Reading the interface between a minibinder and a Sel1 repeat protein

The starting design is an 81-residue helical minibinder that lays its second helix along its target, a Sel1 repeat family protein from Paenibacillus. Every structure and outcome described here comes from computation, and none has been measured at the bench.

Target sequence: MNNDLEQIAERLESRQTLQALMPKKAWDADLDGRIAKLPPSARPAHIALKAGLHLLNESLAASHSYSQEIEDDPTGCYWHGIMHRMEGDFSNANYWFHIAGSHPAMQKLQDRAADWVRNSTILNDVPDGAVRDGLAAIARQTRWNPSAFTSLVSLQESGKISEETRSALEYVQHLELTELFSHTRHAARDWME

Starting binder: GFEGFSEEDQQRFKDVMARLKHATDADKKAVGEFMGEMEVLDVALEEAERAEAPQAELDAIKARMHEALERFLARMRELAQ

Co-folded model of the target and the binder:
């Protein structure tokens, strides 16, 4: 029985730091090679999982190479959009979020993000401004809005950003990555059977 | 769907998207910019409606949505040349 996928996922889940909003390099230099050694597959669900694994590892180029193979797959499009947001190509991110449409992971993400905003004191530490207002609005949304979140990420580039603002955005991103990865992994559960 | 748009404007957007056979990088950029602007305006409209803002404020937000659509449609015609 081959548990390499499970070991890679466990390594990524053991991470003690949140993924950066705009990562500059892979988090674990060995993981791209380990992912490449997984059994090849043409199934969109398996390709989407590879895109997700690389993106959790902050390997933007490697993630992009897989999401480009499945431009008709909504889960692949969602990873694709996040990859472009992480590289700062916000218009391209919004394009792929539109193609992804209403994704199944988005409702639980919305519920978790809204609950965190309502129950967390972190917003008290975020300076007044458009990012704080946008984070607060998450608690009042009925559905996840990936382009609205992308606009908040784009604003963190406009000048000095507090550590509290960056941490809040990174945490919401972490919720998004977690829910999308959980969905993606479940959809690919038949891989290596 | 863009719930802040009239049914006519929603159809105009859908017609453009249906005609894109092979979206170029410029097409994707134009679509992504429009979608980003629209989603921000949609949040603003929802917030204004929740706050029971005056109808003039709601109409102003909807006018901005329409203006953004017109810019997008003009850009897509330019790219199609």
């Amino acid at each position: 029985m081959n548990n390499d996928l499970e070991q890679i996922a466990e390594r990524l889940e053991s991470r003690q730091t949140l993924q950066a909003l705009m990562p500059k390099k892979a988090w674990d230099a060995d993981l791209d090679g380990r992912i490449a050694k997984l059994p090849p597959s043409a199934r969109p669900a398996h390709i989407a999982l590879k895109a997700g694994l690389h993106l959790l590892n902050e390997s933007l180029a490697a993630s992009h190479s897989y999401s480009q193979e499945i431009e008709d797959d909504p889960t692949g499009c969602y990873w694709h959009g996040i990859m472009h947001r992480m590289e700062g190509d916000f218009s391209n991110a919004n394009y792929w979020f539109h193609i992804a449409g209403s994704h199944p992971a988005m409702q639980k993400l919305q519920d978790r993000a809204a609950d965190w905003v309502r129950n967390s004191t972190i917003l008290n530490d975020v300076p007044d401004g458009a990012v704080r207002d946008g984070l607060a609005a998450i608690a009042r949304q009925t559905r996840w809005n990936p382009s609205a979140f992308t606009s908040l990420v784009s604003l963190q580039e406009s000048g000095k950003i507090s550590e509290e603002t960056r941490s809040a955005l990174e945490y919401v991103q972490h919720l998004e990555l977690t829910e999308l990865f959980s969905h993606t992994r479940h959809a690919a559960r038949d891989w290596m059977e | 769907g863009f719930e802040g748009f009239s049914e006519e404007d929603q159809q105009r957007f859908k017609d453009v998207m249906a005609r894109l056979k092979h979206a170029t990088d410029a097409d994707k950029k134009a679509v992504g910019e429009f979608m980003g602007e629209m989603e921000v305006l949609d949040v603003a409209l929802e917030e204004a409606e929740r706050a029971e803002a005056p109808q003039a404020e709601l109409d102003a937000i909807k006018a901005r949505m329409h203006e953004a659509l017109e810019r997008f449609l003009a850009r897509m015609r330019e790219l199609a040349q």

At one end of the interface, the binder's Lys28 and Val31 rest against the target's Tyr95, while Met35 and, from the first helix, Phe13 meet the target's His98. The other end is more polar. There the binder's Glu39 hydrogen-bonds to the target's Asn145, and its Asp42 and Glu47 form salt bridges with the target's Arg143 and Arg140, respectively. Each variant makes one swap in the current lead, the best design up to that point, and is compared with it.

Q: Ala23 sits in a binder loop and only grazes the target's Tyr95. What does A23P do?

A: The variant ranks higher and becomes the current lead. Pro23 touches Tyr95 just as lightly, so contacts do not explain the gain. Proline restricts the backbone and may steady the loop leading into the second helix.

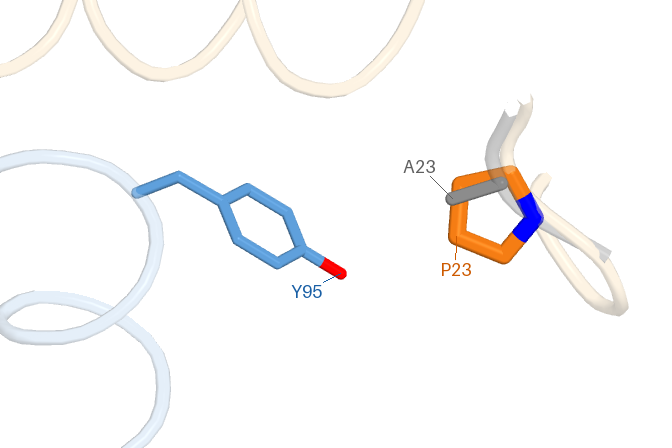
A23P beside the target's Tyr95, with the old side chain in gray, the new one in orange and target residues in blue. Each close-up shows one of several predicted models, with close polar atoms joined by dashes; some don't hold up in repeat predictions, and the text doesn't count them.

Q: On the second helix, Glu39 lies against the target's Asn145 and Ser147, holding Asn145 through both side-chain and backbone hydrogen bonds. How does the shorter acid of E39D fare?

A: It is predicted to diminish binding. Asp39 keeps the backbone bond but trades the other for one to Ser147. Glutamate's extra carbon probably supplies the reach needed for Asn145.

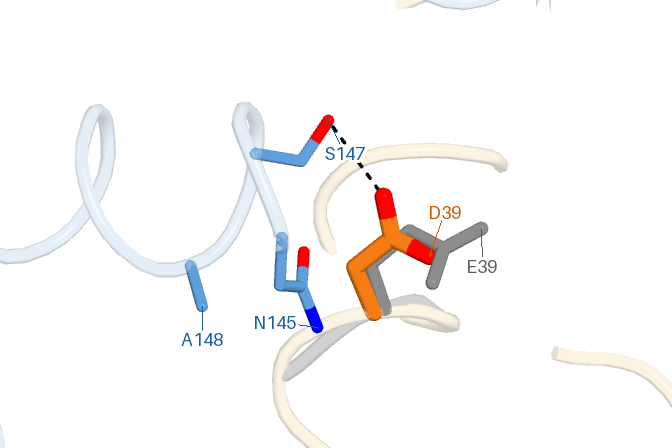
E39D with the target's Asn145, Ser147 and Ala148.

Q: Farther along that helix, Glu47 forms a salt bridge with the target's Arg140. What happens with E47Q?

A: This variant ranks far lower. Gln47 leans on Arg140 and hydrogen-bonds to the backbone of the target's Ala137, but the salt bridge is gone. Since the two side chains are nearly the same size, the missing charge is the likely cause.

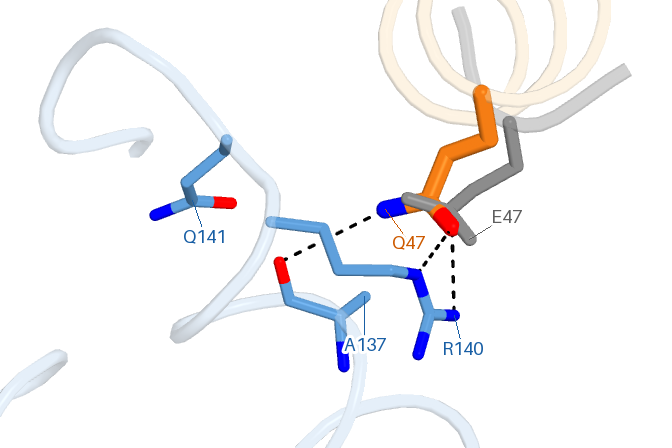
E47Q among the target's Ala137, Arg140 and Gln141.

Q: Back in the loop, Pro23 brushes the target's Tyr95. What comes of placing a long, flexible side chain there with P23M?

A: The swap is expected to reduce affinity sharply, so proline stays. Met23 makes fuller contact with Tyr95, which suggests that the shape of the loop matters more here than touching the ring.

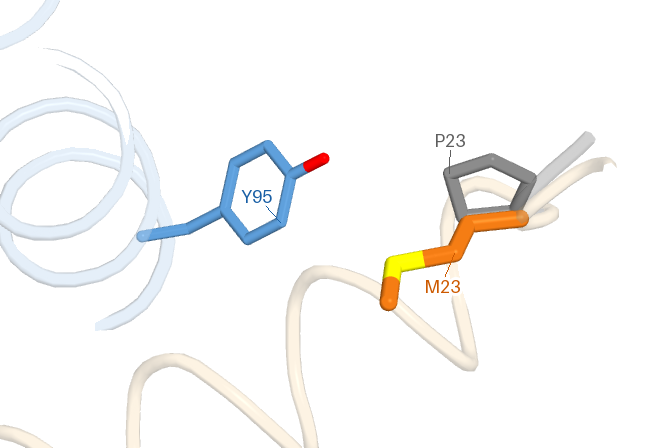
P23M next to the target's Tyr95.

Q: Arg50, on the second helix, lies against the target's Arg140 and hydrogen-bonds to its backbone, bringing two positive charges close. Does R50Q change things?

A: The ranking stays about level, and the current lead keeps arginine. Gln50 retains the hydrogen bond while shedding both the like charge and the close packing, effects that may cancel.

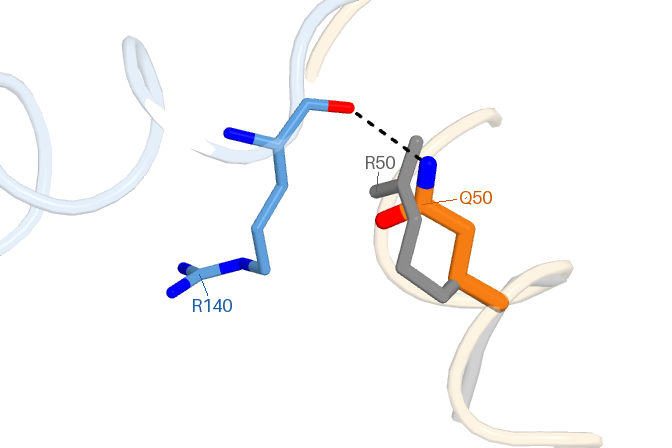
R50Q alongside the target's Arg140.

Q: Glu33, earlier in the second helix, makes only faint contact with the target's Ser91. How does E33D compare?

A: It is predicted to boost binding and joins Pro23 in the current lead. Asp33 forms a hydrogen bond to Ser91. The shorter side chain seems to place the same charged group where the serine can meet it, with less flexibility to give up.

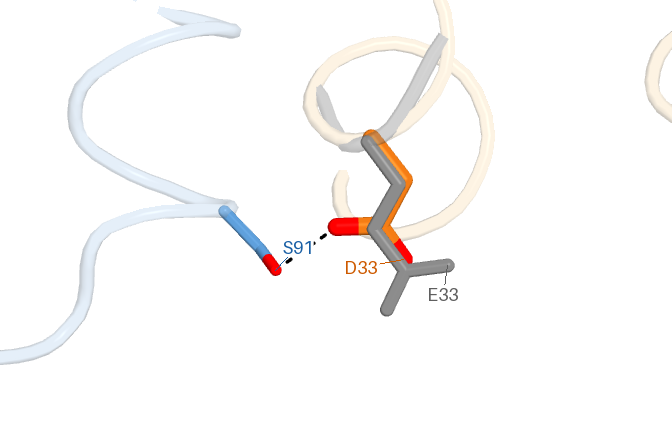
E33D with the target's Ser91.

Q: From the second helix, Val43 lightly touches the target's Gln141, Asn145 and Ala148. What does the small, polar replacement in V43S bring?

A: The variant ranks lower. Ser43 keeps only a light touch on Asn145, and the binder's Glu39, one turn away, loses a hydrogen bond and its packing with that same residue. Valine may help hold this neighboring pair in position.

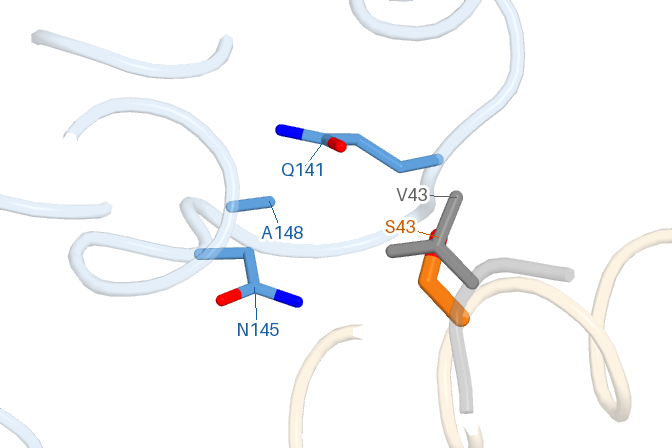
V43S near the target's Gln141, Asn145 and Ala148.

Q: Near the start of the second helix, Lys28 rests against the target's Tyr95. What if K28Y puts an aromatic ring there?

A: Predicted binding is greatly diminished. Tyr28 contacts both Tyr95 and the target's Trp96, so the loss is not for lack of contact. A rigid ring may fit this spot less well than a slender, charged chain.

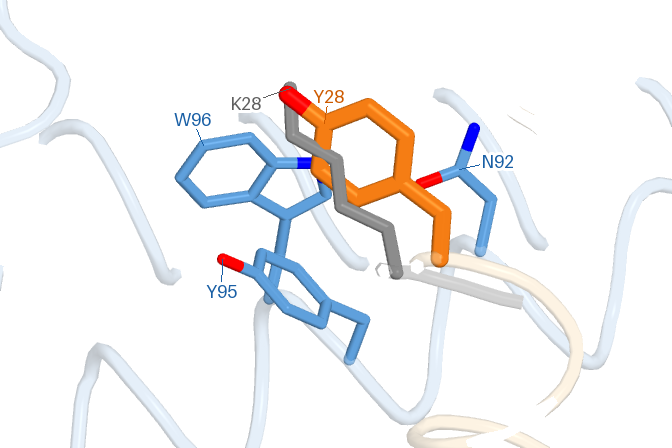
K28Y with the target's Asn92, Tyr95 and Trp96.

Q: Met35, on the second helix, presses against the target's His98. Where does M35I land?

A: It ranks higher and is carried forward with Pro23 and Asp33. Ile35 keeps the His98 contact and also meets the target's Asn94. A compact, branched side chain plausibly fills this space with less freedom of movement to lose than methionine.

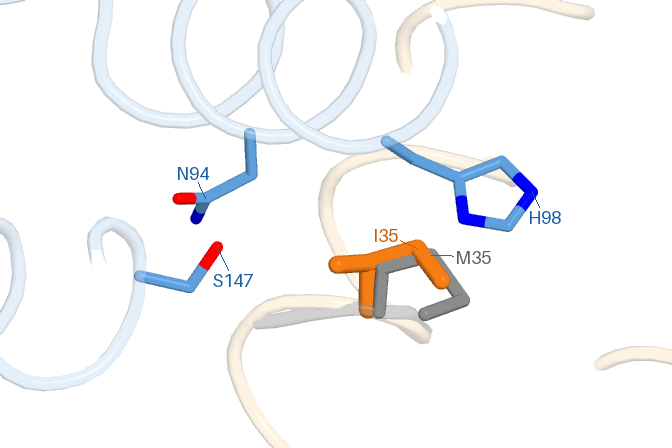
M35I among the target's Asn94, His98 and Ser147.

Q: Gly1, in the loop at the very start of the binder, just skims the target's Arg143. What is the effect of adding an acid with G1D?

A: Expected affinity is essentially unchanged, and the swap is not kept. Asp1 finds no lasting contact with the target, perhaps because the chain end is too mobile to sustain a salt bridge.

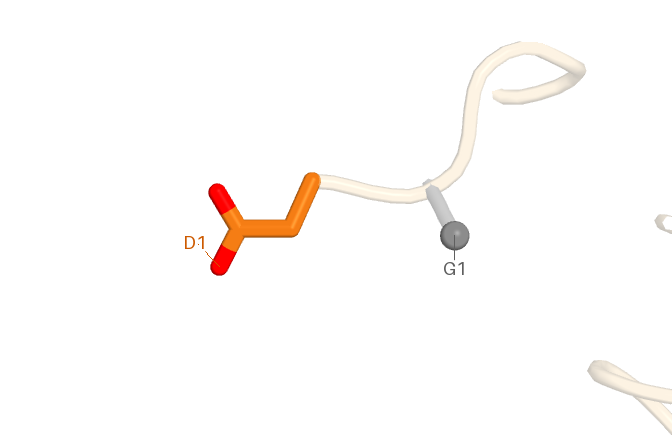
G1D, with the old binder laid onto the new pose and no target residue near enough to draw.

Q: The current lead still has Lys28 lying against the target's Tyr95. How does the much smaller side chain of K28S do?

A: It ranks far lower. Ser28 still contacts Tyr95, and the binder's Gly32 gains a backbone hydrogen bond to the target's Asn94, so the contacts offer no clear explanation. With tyrosine and serine both disfavored, lysine's mix of length, flexibility and charge may be what counts.

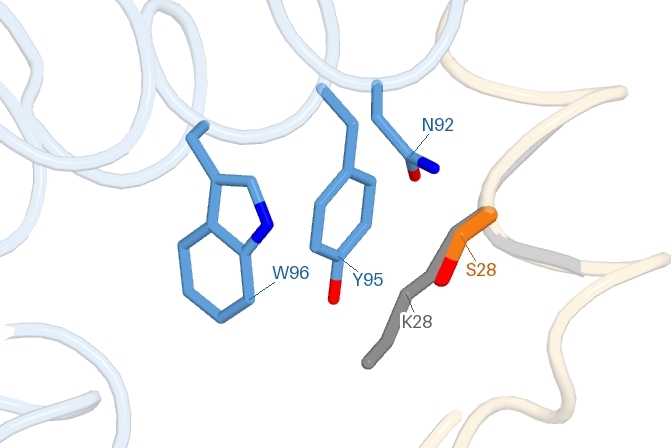
K28S beside the target's Asn92, Tyr95 and Trp96.

Q: Gly36, in the second helix, sits just within reach of the target's Asn94 and Ser147. What follows when G36S gives it a side chain?

A: Affinity is expected to fall steeply. Ser36 hydrogen-bonds to Asn94, and other contacts shift: the binder's Lys28 reaches the target's Trp96, and Glu39 picks up the target's Ser147 and Ala148. However, Glu39 no longer lies against Asn145, and both it and the binder's Asp42 lose salt bridges to the target's Arg143. Even a small side chain appears to unseat the helix.

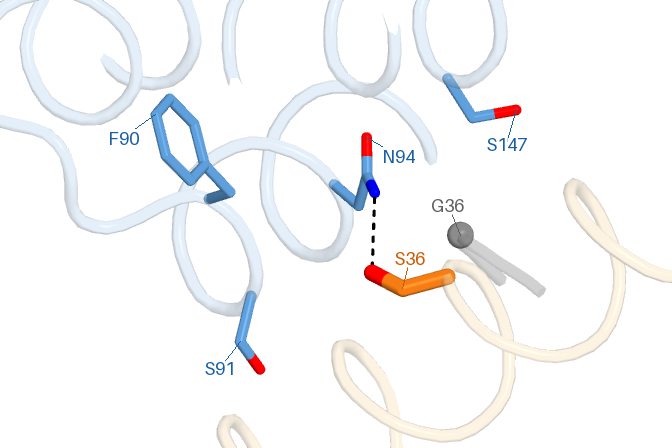
G36S with the target's Phe90, Ser91, Asn94 and Ser147.

Q: Glu47 pairs its charge with the target's Arg140. How does E47W, which offers a broad aromatic surface, compare?

A: The swap is predicted to diminish binding substantially. Trp47 settles against the target's Ala137 and Arg140 but cannot form a salt bridge. As with glutamine, neutral contact seems a poor substitute for negative charge.

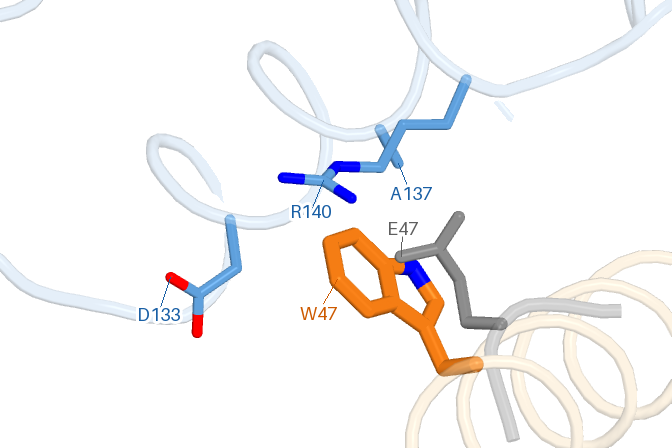
E47W near the target's Asp133, Ala137 and Arg140.

Q: Gly32, one helical turn before Gly36, makes glancing contact with the target's Ser91, Asn94 and Tyr95. What does G32T do?

A: The variant ranks far lower. Its placement on the target cannot be predicted reliably, so there are no new contacts to interpret. One possibility is that the helix passes too close to the target to admit threonine.

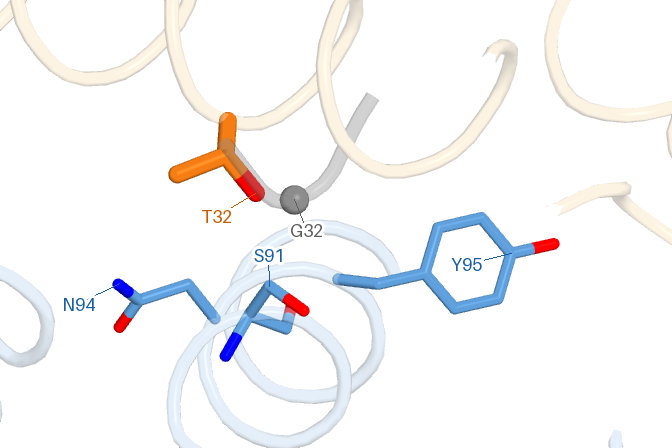
G32T with the target's Ser91, Asn94 and Tyr95.

Q: Next door, Val31 nestles against the target's Tyr95. What happens when V31W enlarges it?

A: This is expected to reduce affinity. Trp31 spans the target's Tyr95 and His98, and the binder's Lys29 gains a salt bridge to the target's Asp89. Meanwhile the binder's Phe13 comes away from His98, and Ile35 from the target's Asn94. The large ring probably wins its contacts by displacing its neighbors.

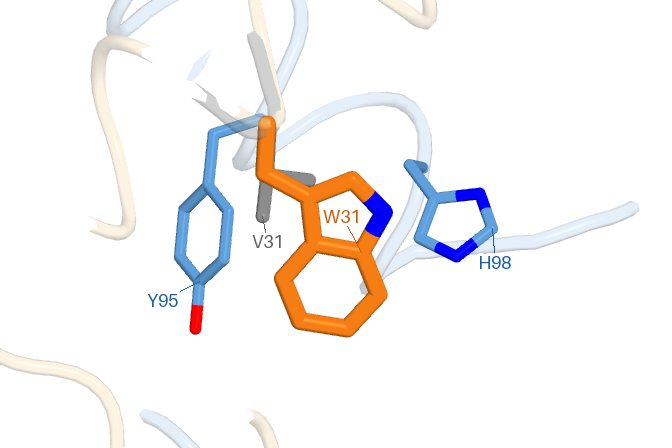
V31W beside the target's Tyr95 and His98.

Q: Val40, midway along the second helix, has a marginal contact with the target's Ser151. How does V40F fare?

A: It ranks lower. Despite its size, Phe40 makes no consistent contact with the target. Losing so light a touch hardly explains the result, though the ring may be awkward to accommodate.

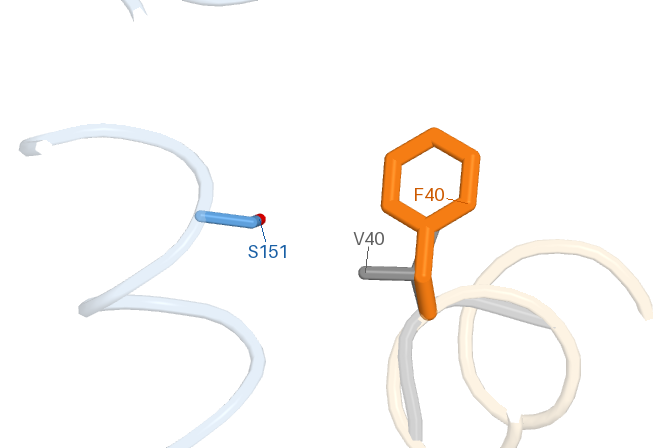
V40F with the target's Ser151.

Q: Lys29, early in the second helix, leans on the target's Ser91. Does K29R make a difference?

A: Predicted binding is about the same, and lysine stays. Arg29 meets Ser91 too, suggesting that either long, positive side chain can serve.

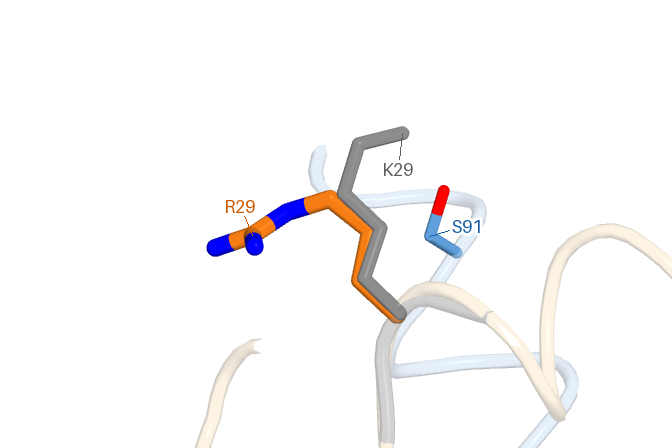
K29R next to the target's Ser91.

Q: Ile35 sits against the target's Asn94 and His98. What does trimming one carbon with I35V do?

A: The two rank about equally, so the current lead keeps isoleucine. Val35 holds on to His98 but lets go of Asn94. The earlier gain over methionine therefore probably owes more to a compact, branched shape than to the Asn94 contact.

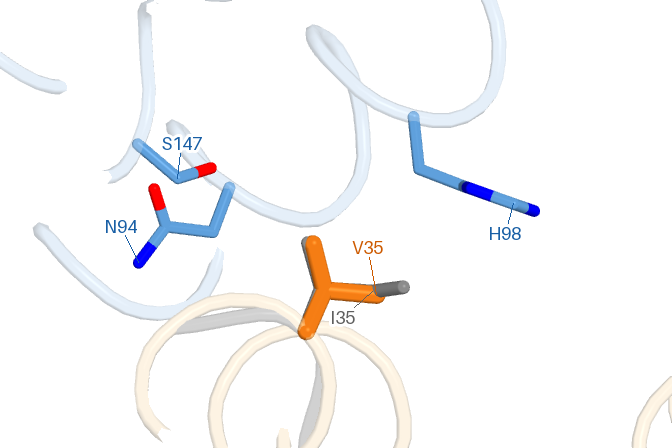
I35V among the target's Asn94, His98 and Ser147.

The best design overall carries A23P, E33D and M35I. It ranks far higher than the start, and its interface is predicted with confidence.

Final binder: GFEGFSEEDQQRFKDVMARLKHPTDADKKAVGDFIGEMEVLDVALEEAERAEAPQAELDAIKARMHEALERFLARMRELAQ

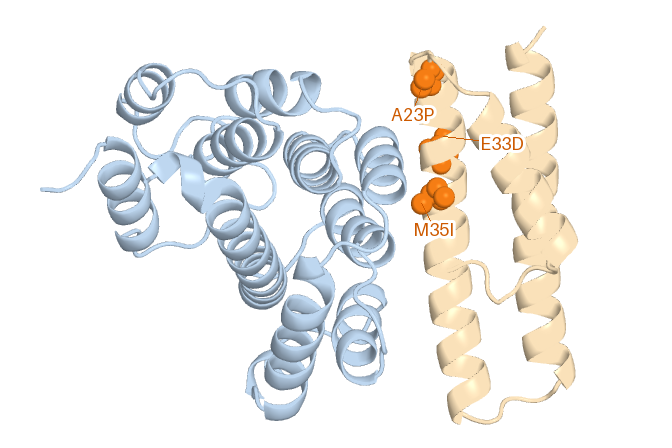
The final complex, with the target in pale blue, the binder in pale orange and the side chains that differ from the start as orange spheres.

Against this target, the predictions favor a closely seated helix with acids facing the target's arginines. The binder's Glu47 pairs with Arg140, while its Glu39 and Asp42 pair with Arg143. Length matters alongside charge: glutamate is preferred at binder position 39, where it reaches the target's Asn145 with apparent help from Val43, and aspartate at 33, where it bonds to the target's Ser91.

Around the target's Tyr95 and His98, the favored binder retains Phe13 and has lysine at 28, a modest hydrophobic residue such as valine at 31, isoleucine or valine at 35, and proline in the loop at 23. Positions 1, 29 and 50 each tolerate the one alternative tried. The predictions argue against neutralizing Glu47, putting aromatic bulk at 28, 31 or 40, or replacing the glycines at 32 and 36, where the target seems to need room more than another contact.